# Minibinder mutations against a hagfish E2 binding domain-containing protein

The target is an E2 binding domain-containing protein from Eptatretus burgeri, possibly a single domain of it.

Target sequence: MVFNDADGLYTYTYEAEQKEDCAACSQIPQDLTFPSSAKLQHVLNHLMESSALQMKCPAITATIHGRNKTLYMQTVASIEERTRPNLTKTLTELGLSDGQELAVADVTSPQTLLFRLCLKSGA

Starting binder sequence: VRIYTIIRYLYRKIYYLNIFYKYIIRIIEKLNKKNNKILIKILKYFLKILKKYIKYLEKILEKIV

Co-folded model of the target and the binder:
Amino acid sequence: MVFNDADGLYTYTYEAEQKEDCAACSQIPQDLTFPSSAKLQHVLNHLMESSALQMKCPAITATIHGRNKTLYMQTVASIEERTRPNLTKTLTELGLSDGQELAVADVTSPQTLLFRLCLKSGA
Amino acid sequence: VRIYTIIRYLYRKIYYLNIFYKYIIRIIEKLNKKNNKILIKILKYFLKILKKYIKYLEKILEKIV
């Protein structure tokens, strides 16, 4: 059990991580910018194709209205089949607003990466 | 413990257990060529247990995602 399990206890984390931080831990969400008309497929492609990210089999999850919702996940057939229709929906249709936090896991990463969705108006 | 940590743990564990399952199948195929019936039976039984464990983890992941 981790003593500190939320960013709200950052005063503890700040004091401890004054020594080593976030490039290795990614505790601050990274910004992802897309037009509001973009589809989830576009986000998935970016996660896999970006030279900085190059994720393998990314699983995209968000907390929407207080509930955890997996937007797309592969490797487990029943889940992939259930979430596949989301790939053709726009970010807005999925209930994602500007500032939405996305948690992404891939099969090779030792940590969940946090992103903050920045939606451009008038794309 | 954060839900995202649990999801990542299960997601990766299931992925790597499936790779291990396929690896054991390859070993069984090689042992078939050597006609090692006892070891093949042991490994097939292990595969049954491993597959049940993988399915158990998949069910847990399905409930939380």

All structures and effects described here come from a structural model and remain unverified by experiment.

## Isoleucine 64 to glutamate

Ile64, at the end of the binder's second helix, only grazes the target's Asn68. Changing it to glutamate is predicted to be damaging, and the starting design remains the running best.

The model cannot place the variant on the target with confidence. So faint a contact hardly explains this, though a negative charge is generally unwelcome at the C-terminal end of a helix.

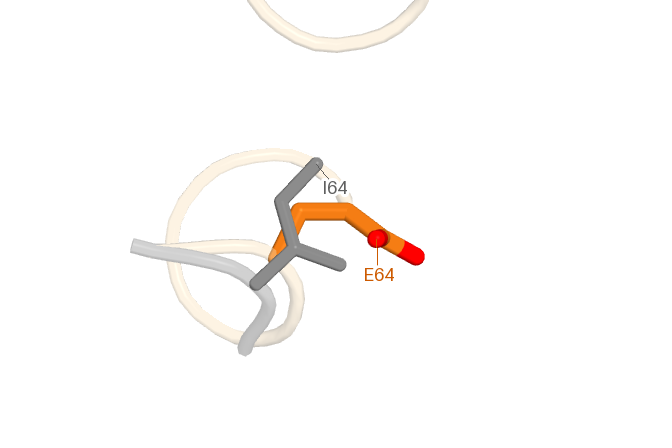
Isoleucine 64 to glutamate, with the old side chain in gray and the new in orange; target residues, blue in these close-ups, are too distant to appear here. In every panel, a dashed line is a polar contact in that particular model; the text follows the consensus of the predictions, so the two can differ.

## Arginine 2 to phenylalanine

Arg2, at the start of the binder's first helix, has no lasting contact with the target. Phenylalanine here is predicted to be harmless but no improvement, and it is not kept.

The ring does not engage the target either, which probably explains why such different side chains are interchangeable.

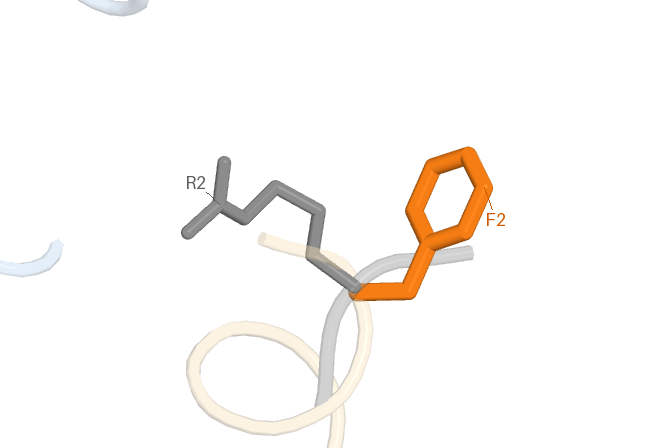
Arginine 2 to phenylalanine, with the old binder laid onto the new pose and no target residue near enough to draw.

## Valine 65 to leucine

The binder's last residue, Val65, lies just past the second helix and nestles against the target's Thr70, Met73 and Ile79. With leucine in its place, the variant is expected to be a much weaker binder than the running best.

No reliable binding arrangement emerges. Leucine is also hydrophobic, but it is longer and branches farther from the backbone, so this patch may suit only a compact side chain.

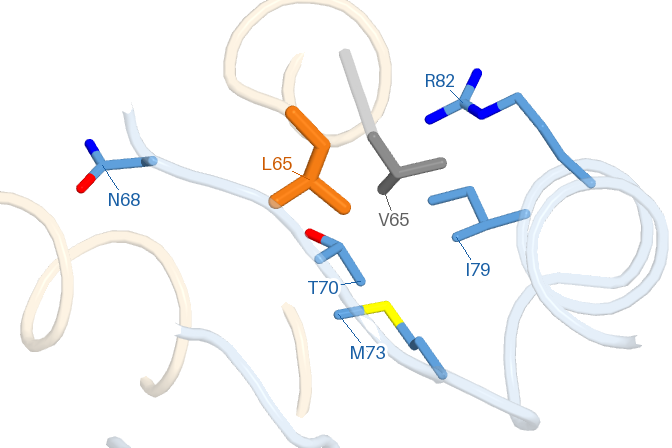
Valine 65 to leucine, beside the target's Asn68, Thr70, Met73, Ile79 and Arg82.

## Arginine 12 to tryptophan

From the first helix, the binder's Arg12 lies along the target's Val107 and Ser109 and hydrogen bonds to the backbone of both. The mutation to tryptophan is computed to be unfavorable and is dropped.

The variant's position on the target is uncertain. Arginine offers several hydrogen bond donors on a flexible arm, well suited to the exposed backbone of a loop, and a rigid ring with one donor probably cannot substitute.

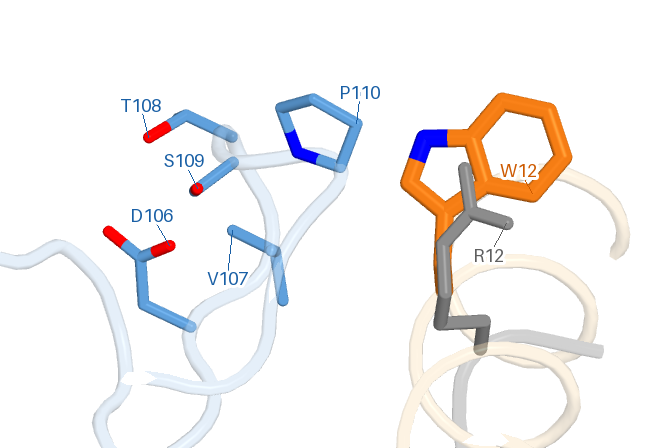
Arginine 12 to tryptophan, next to the target loop from Asp106 to Pro110.

## Glutamate 62 to glutamine

Glu62, in the binder's second helix, hydrogen bonds to the target's Ser78 and rests on Ile79. Glutamine is predicted to be tolerated, with no real change, so the starting design stays the running best.

Gln62 makes the same contacts. The two side chains are alike in shape and both accept hydrogen bonds, suggesting that the negative charge contributes little.

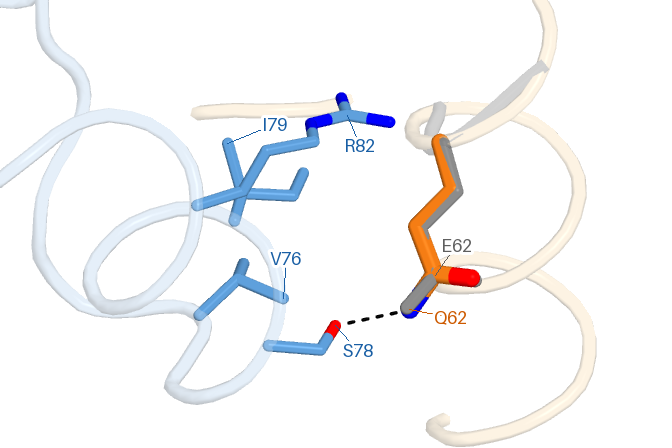
Glutamate 62 to glutamine, with the target's Val76, Ser78, Ile79 and Arg82.

## Tyrosine 15 to arginine

The binder's Tyr15, in the first helix, hydrogen bonds to the target's Lys56 and leans on Val107. Replacing it with arginine is predicted to be very harmful, and tyrosine stays.

The model finds no convincing pose. Arginine likely fails on two fronts, removing the aromatic face that covers Val107 and bringing a positive charge close to that of Lys56.

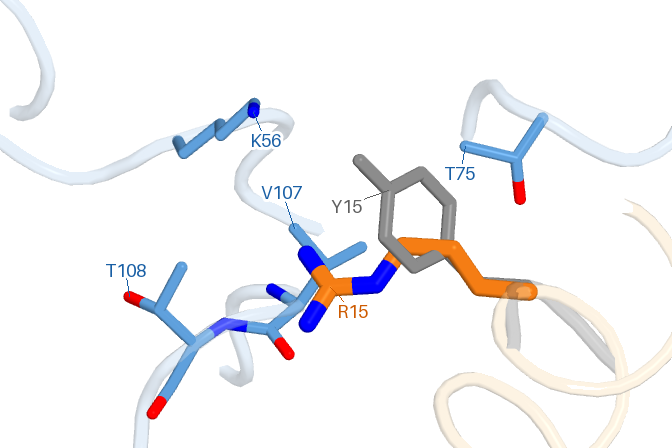
Tyrosine 15 to arginine, with the variant laid onto the earlier pose near the target's Lys56, Thr75, Val107 and Thr108.

## Threonine 5 to glutamate

Thr5 sits early in the binder's first helix and makes no consistent contact with the target. Glutamate at this position is predicted to be advantageous, and the variant becomes the running best.

Glu5 forms no regular contact either. Meanwhile the binder's Tyr4 loses its hydrogen bond to the backbone of the target's Thr63, and the binder's Arg8 no longer touches the target's Thr112, so the contacts do not explain the gain. It may arise within the binder, since glutamate favors a helix more than threonine does, especially near the N-terminal end.

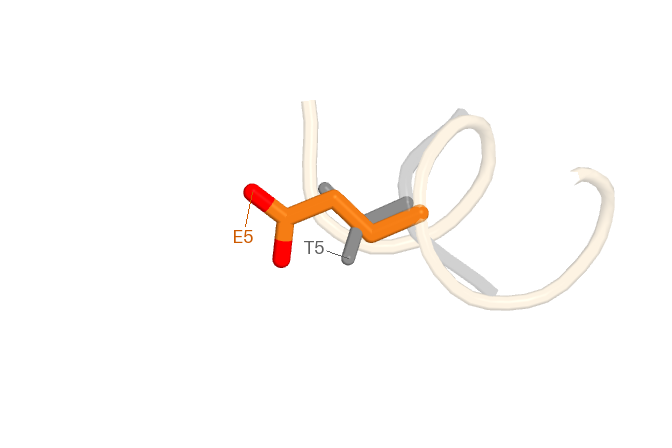
Threonine 5 to glutamate, with no target residue close enough to show.

## Leucine 61 to alanine

Leu61, in the binder's second helix, presses against the target's Met73 and Ile79. Shortening it to alanine is computed to be strongly unfavorable relative to the running best.

The complex is no longer modelled with confidence. A lone methyl group presumably cannot reach these two hydrophobic residues and leaves a gap in the interface.

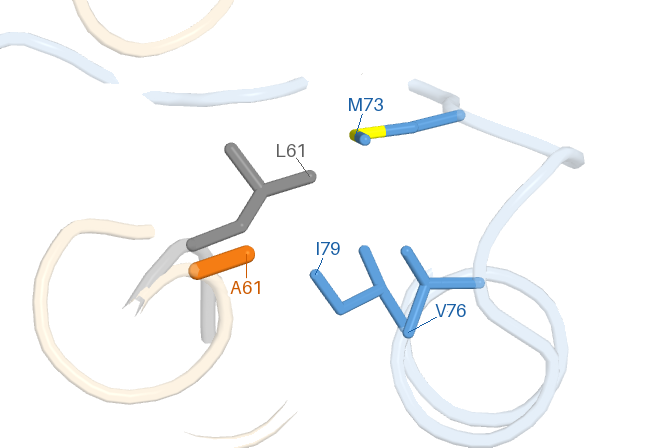
Leucine 61 to alanine, facing the target's Met73, Val76 and Ile79.

## Isoleucine 3 to threonine

In the running best, Ile3 of the binder's first helix just brushes the target's Asn68. The threonine variant comes out about level by the score and is not adopted.

Thr3 sits more firmly against Asn68. The binder's Arg8 gains a hydrogen bond and packing with the target's Thr112, and the backbone of the binder's Glu62 bonds to the target's Arg82. However, the binder's Tyr4 loses its hydrogen bond to the target's Thr63. These shifts may roughly cancel.

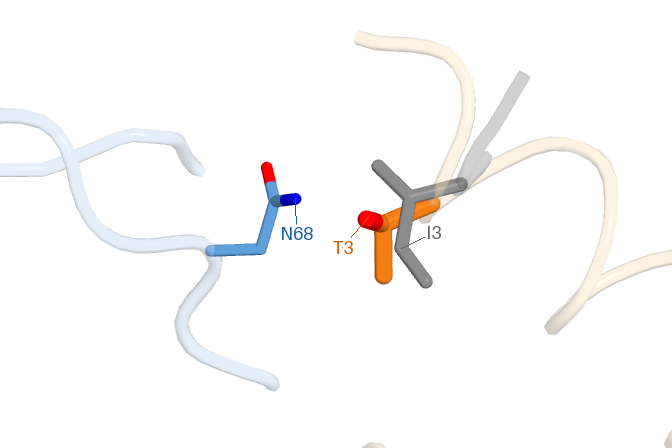
Isoleucine 3 to threonine beside the target's Asn68, with the old binder laid onto the new pose.

## Tyrosine 4 to phenylalanine

The binder's Tyr4 lies on the target's strands at Thr61 and Ala103 and hydrogen bonds to Thr63. Mutating it to phenylalanine gives what is expected to be a weaker binder, so tyrosine is retained.

Phe4 still covers Thr61 and Ala103 and also touches the target's Asn68, but the hydrogen bond is gone. Because the two residues differ only by a hydroxyl, that polar link is the likely source of tyrosine's advantage.

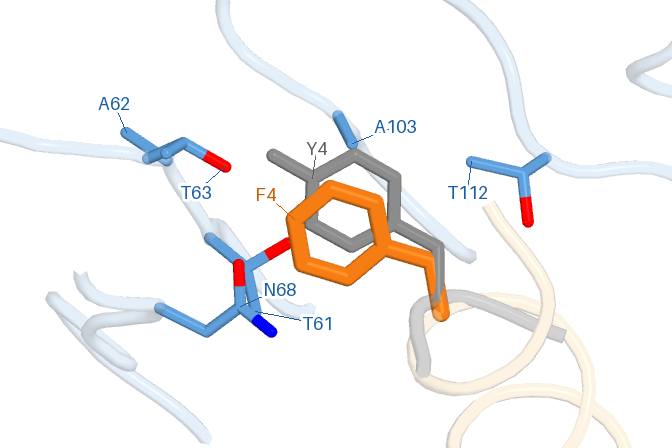
Tyrosine 4 to phenylalanine, among the target's Thr61, Ala62, Thr63, Asn68, Ala103 and Thr112.

## Glutamate 58 to tryptophan

Glu58, in the binder's second helix, rests against the target's Val76. Tryptophan here is inferior to the running best by the score.

Trp58 touches the same valine and finds no further partner, so the contacts give no clear reason for the decline. The site may be largely exposed to water, where a charged side chain is more comfortable than a hydrophobic one.

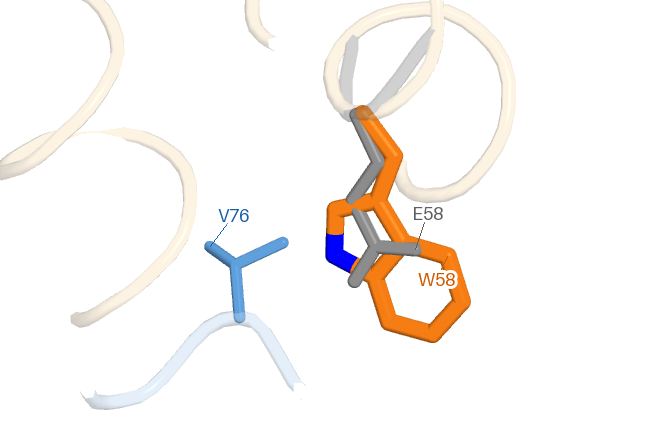
Glutamate 58 to tryptophan by the target's Val76, with the old binder laid onto the new pose.

## Valine 65 to glutamine

This variant places glutamine at the binder's Val65, which contacts the target's Thr70, Met73 and Ile79. The mutation is predicted to be harmful and is set aside.

Gln65 touches Thr70 and hydrogen bonds to it, but lets go of Met73 and Ile79. The binder's Tyr11 picks up a contact with the target's Ala105. These additions apparently do not repay the lost hydrophobic packing. Together with the leucine variant, this suggests a need for a side chain that is both short and nonpolar.

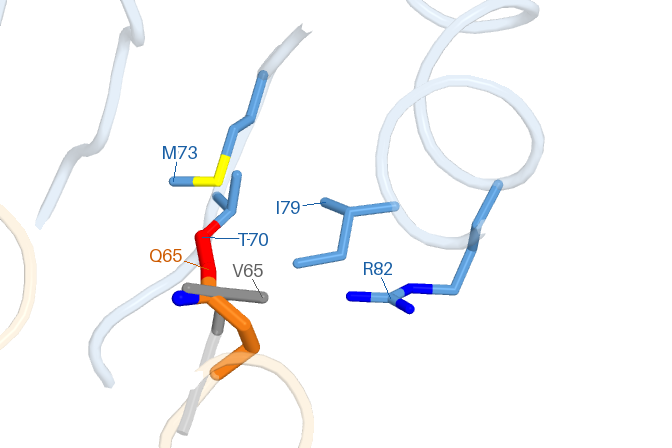
Valine 65 to glutamine, with the target's Thr70, Met73, Ile79 and Arg82.

## Glutamate 62 to tryptophan

The binder's Glu62, with its hydrogen bond to the target's Ser78 and its contact with Ile79, is changed to tryptophan. This is computed to be favorable, and the variant, which also carries Glu5, takes over as the running best.

Trp62 gives up the Ser78 hydrogen bond and spreads across Ser78, Ile79 and Arg82 on the target's helix. The backbones of the binder's Trp62 and Val65 both gain hydrogen bonds to Arg82. Broad coverage of this helix seems to be worth more than the polar bond that glutamate or glutamine supplies.

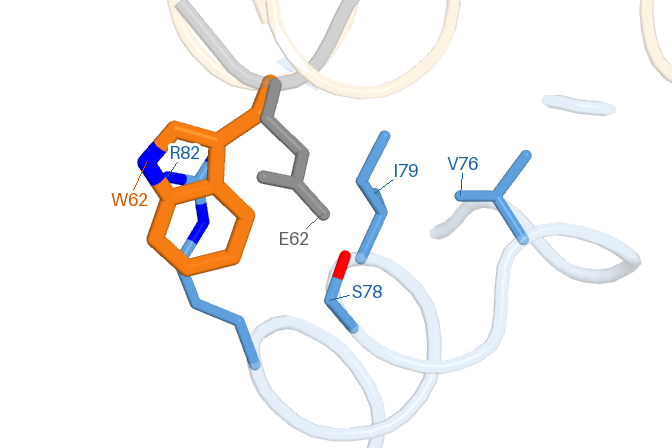
Glutamate 62 to tryptophan, alongside the target's Val76, Ser78, Ile79 and Arg82.

## Isoleucine 3 to threonine, with Trp62 present

The binder's Ile3 still makes only glancing contact with the target's Asn68 when it is mutated to threonine in this background. The change is predicted to be tolerated without benefit, and isoleucine stays.

Thr3 again settles against Asn68, and the target's Thr112 gains packing from the binder's Tyr4 and a hydrogen bond from its Arg8. In exchange, the binder loses the Tyr4 hydrogen bond to the target's Thr63, the Ile14 contact with the target's Val76, and the Ile64 backbone bond to Asn68. Contacts appear to be redistributed with no net gain.

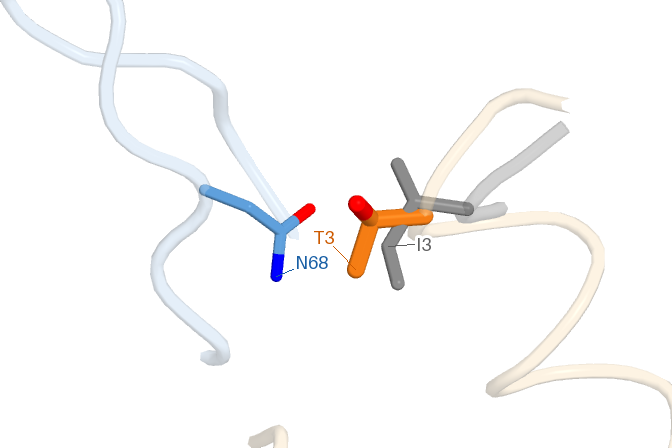
Isoleucine 3 to threonine, next to the target's Asn68.

## Tyrosine 15 to tryptophan

In the running best, the binder's Tyr15 hydrogen bonds to the target's Lys56 and touches Thr75 and Val107. A tryptophan variant is expected to bind about equally well and is not carried forward.

Trp15 keeps the Thr75 and Val107 contacts and lies against Lys56 without a hydrogen bond. Given the arginine result, an uncharged aromatic ring probably matters more here than that particular bond.

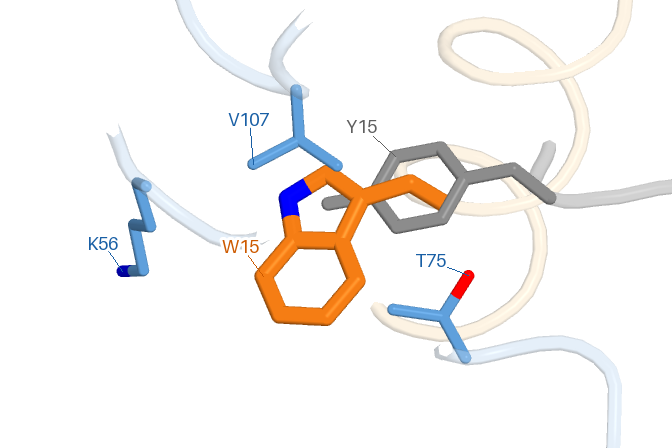
Tyrosine 15 to tryptophan, near the target's Lys56, Thr75 and Val107.

## Glutamate 58 to isoleucine

Here isoleucine replaces the binder's Glu58, whose one partner is the target's Val76. The mutation is predicted to be severely damaging, leaving the running best unchanged.

The model gives no dependable placement. A hydrophobic residue might seem a natural match for valine, yet both isoleucine and tryptophan fall short. Glutamate's charge may be useful, perhaps by pairing with nearby lysines on the binder's own helix, although the target contacts cannot confirm this.

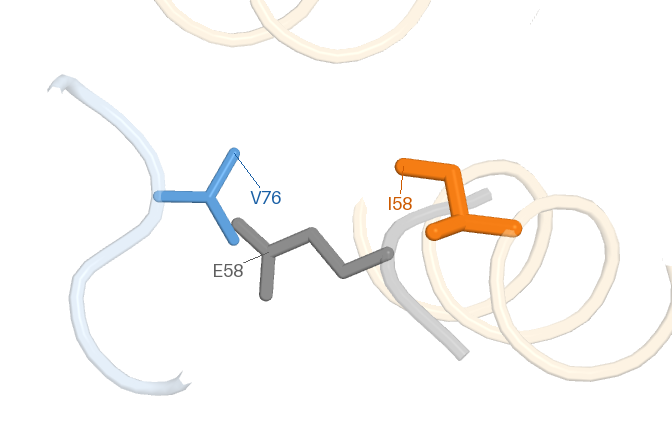
Glutamate 58 to isoleucine by the target's Val76, with the variant laid onto the earlier pose.

## Leucine 61 to valine

The binder's Leu61, which sits against the target's Met73 and Ile79, is mutated to valine. By the score, this variant is far inferior to the running best.

As with alanine, the binding pose is left in doubt. Both replacements are nonpolar but shorter than leucine, which suggests that reach is essential at this position.

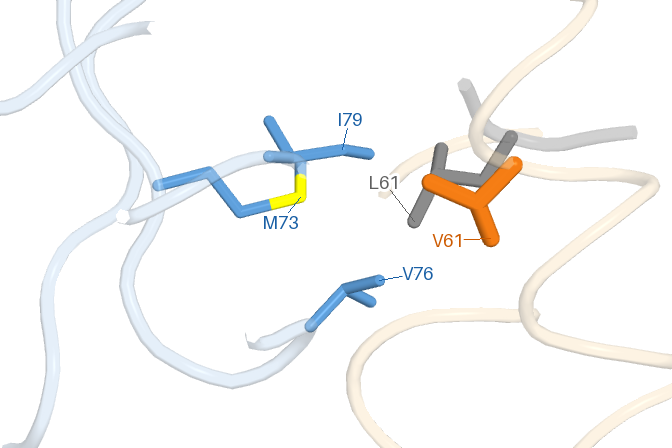
Leucine 61 to valine, opposite the target's Met73, Val76 and Ile79.

## Valine 1 to asparagine

Val1 comes just before the binder's first helix and has no persistent contact with the target. Asparagine here is predicted to be helpful, and the variant becomes the running best, retaining Glu5 and Trp62.

Asn1 does not hold on to the target either, so no direct contact accounts for the gain. Asparagine often caps the start of a helix by hydrogen bonding to its free backbone amides, and it may steady the first helix that way.

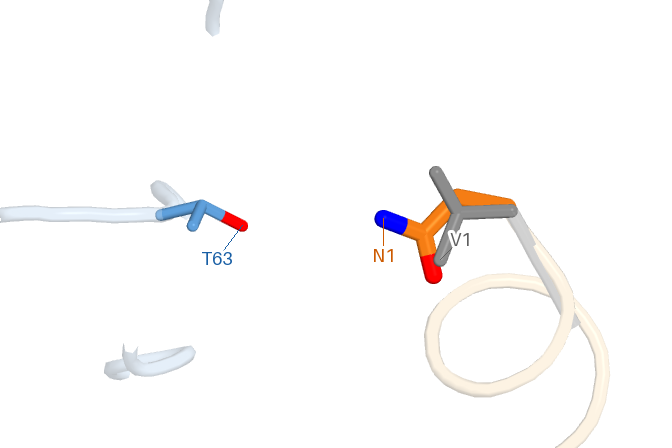
Valine 1 to asparagine, with the target's Thr63.

## Tyrosine 16 to serine

Tyr16, in the binder's first helix, hydrogen bonds to the backbone of the target's Val107. Serine is predicted to be harmless, with no gain, and the running best keeps tyrosine.

Ser16 makes no sustained target contact. The binder's Arg12 also loses its bond to the Val107 backbone, while the binder's Tyr11 gains a contact with the target's Asp106. Those two hydrogen bonds seem dispensable, or else the new contact offsets them.

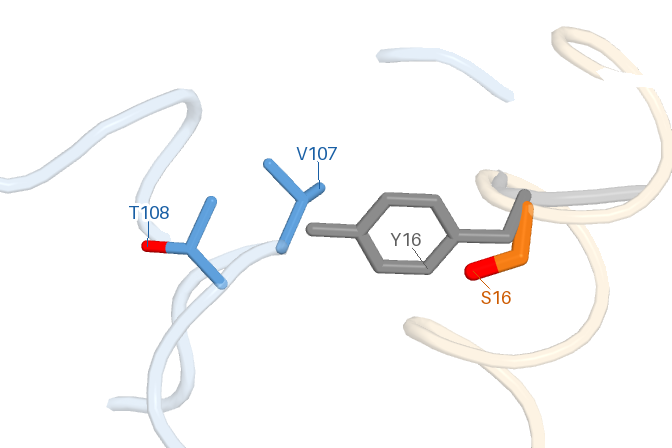
Tyrosine 16 to serine, near the target's Val107 and Thr108.

## The overall best design

Final binder sequence: NRIYEIIRYLYRKIYYLNIFYKYIIRIIEKLNKKNNKILIKILKYFLKILKKYIKYLEKILWKIV

This design combines threonine 5 to glutamate, glutamate 62 to tryptophan and valine 1 to asparagine. It is predicted to be far superior to the starting design, and its interface is modelled with confidence. In this complex the binder's Glu5 hydrogen bonds to the target's Thr112, a contact not seen when the mutation was introduced.

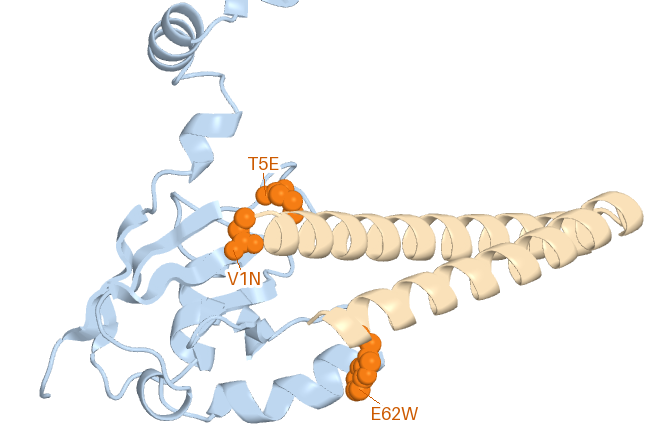
The final complex, with the target in pale blue, the binder in pale orange and the mutated side chains as orange spheres.

## What this target wants from a binder

The predictions favor closely fitted hydrophobic side chains over the target's Met73 and Ile79: leucine at binder position 61 and compact valine at 65. Next to them, tryptophan at 62 covers the target's helix from Ser78 to Arg82.

Along the binder's first helix, they favor tyrosine at 4 for its hydroxyl bond to the target's Thr63, arginine at 12 for the backbone of the target's Val107 and Ser109, and an aromatic ring at 15. The binder's Arg8 and Tyr11 also make extensive contacts, the former around the target's Pro110 and the latter around its Cys57, Gln74 and Val107, but neither was mutated.

Binder positions 2, 3 and 16 accept the replacements tested, while Asn1 and Glu5 are favored, possibly for helix stability. The predictions argue against shortening binder residue 61, lengthening 65, or placing a hydrophobic side chain at 58, a positive charge at 15, tryptophan at 12 or glutamate at 64.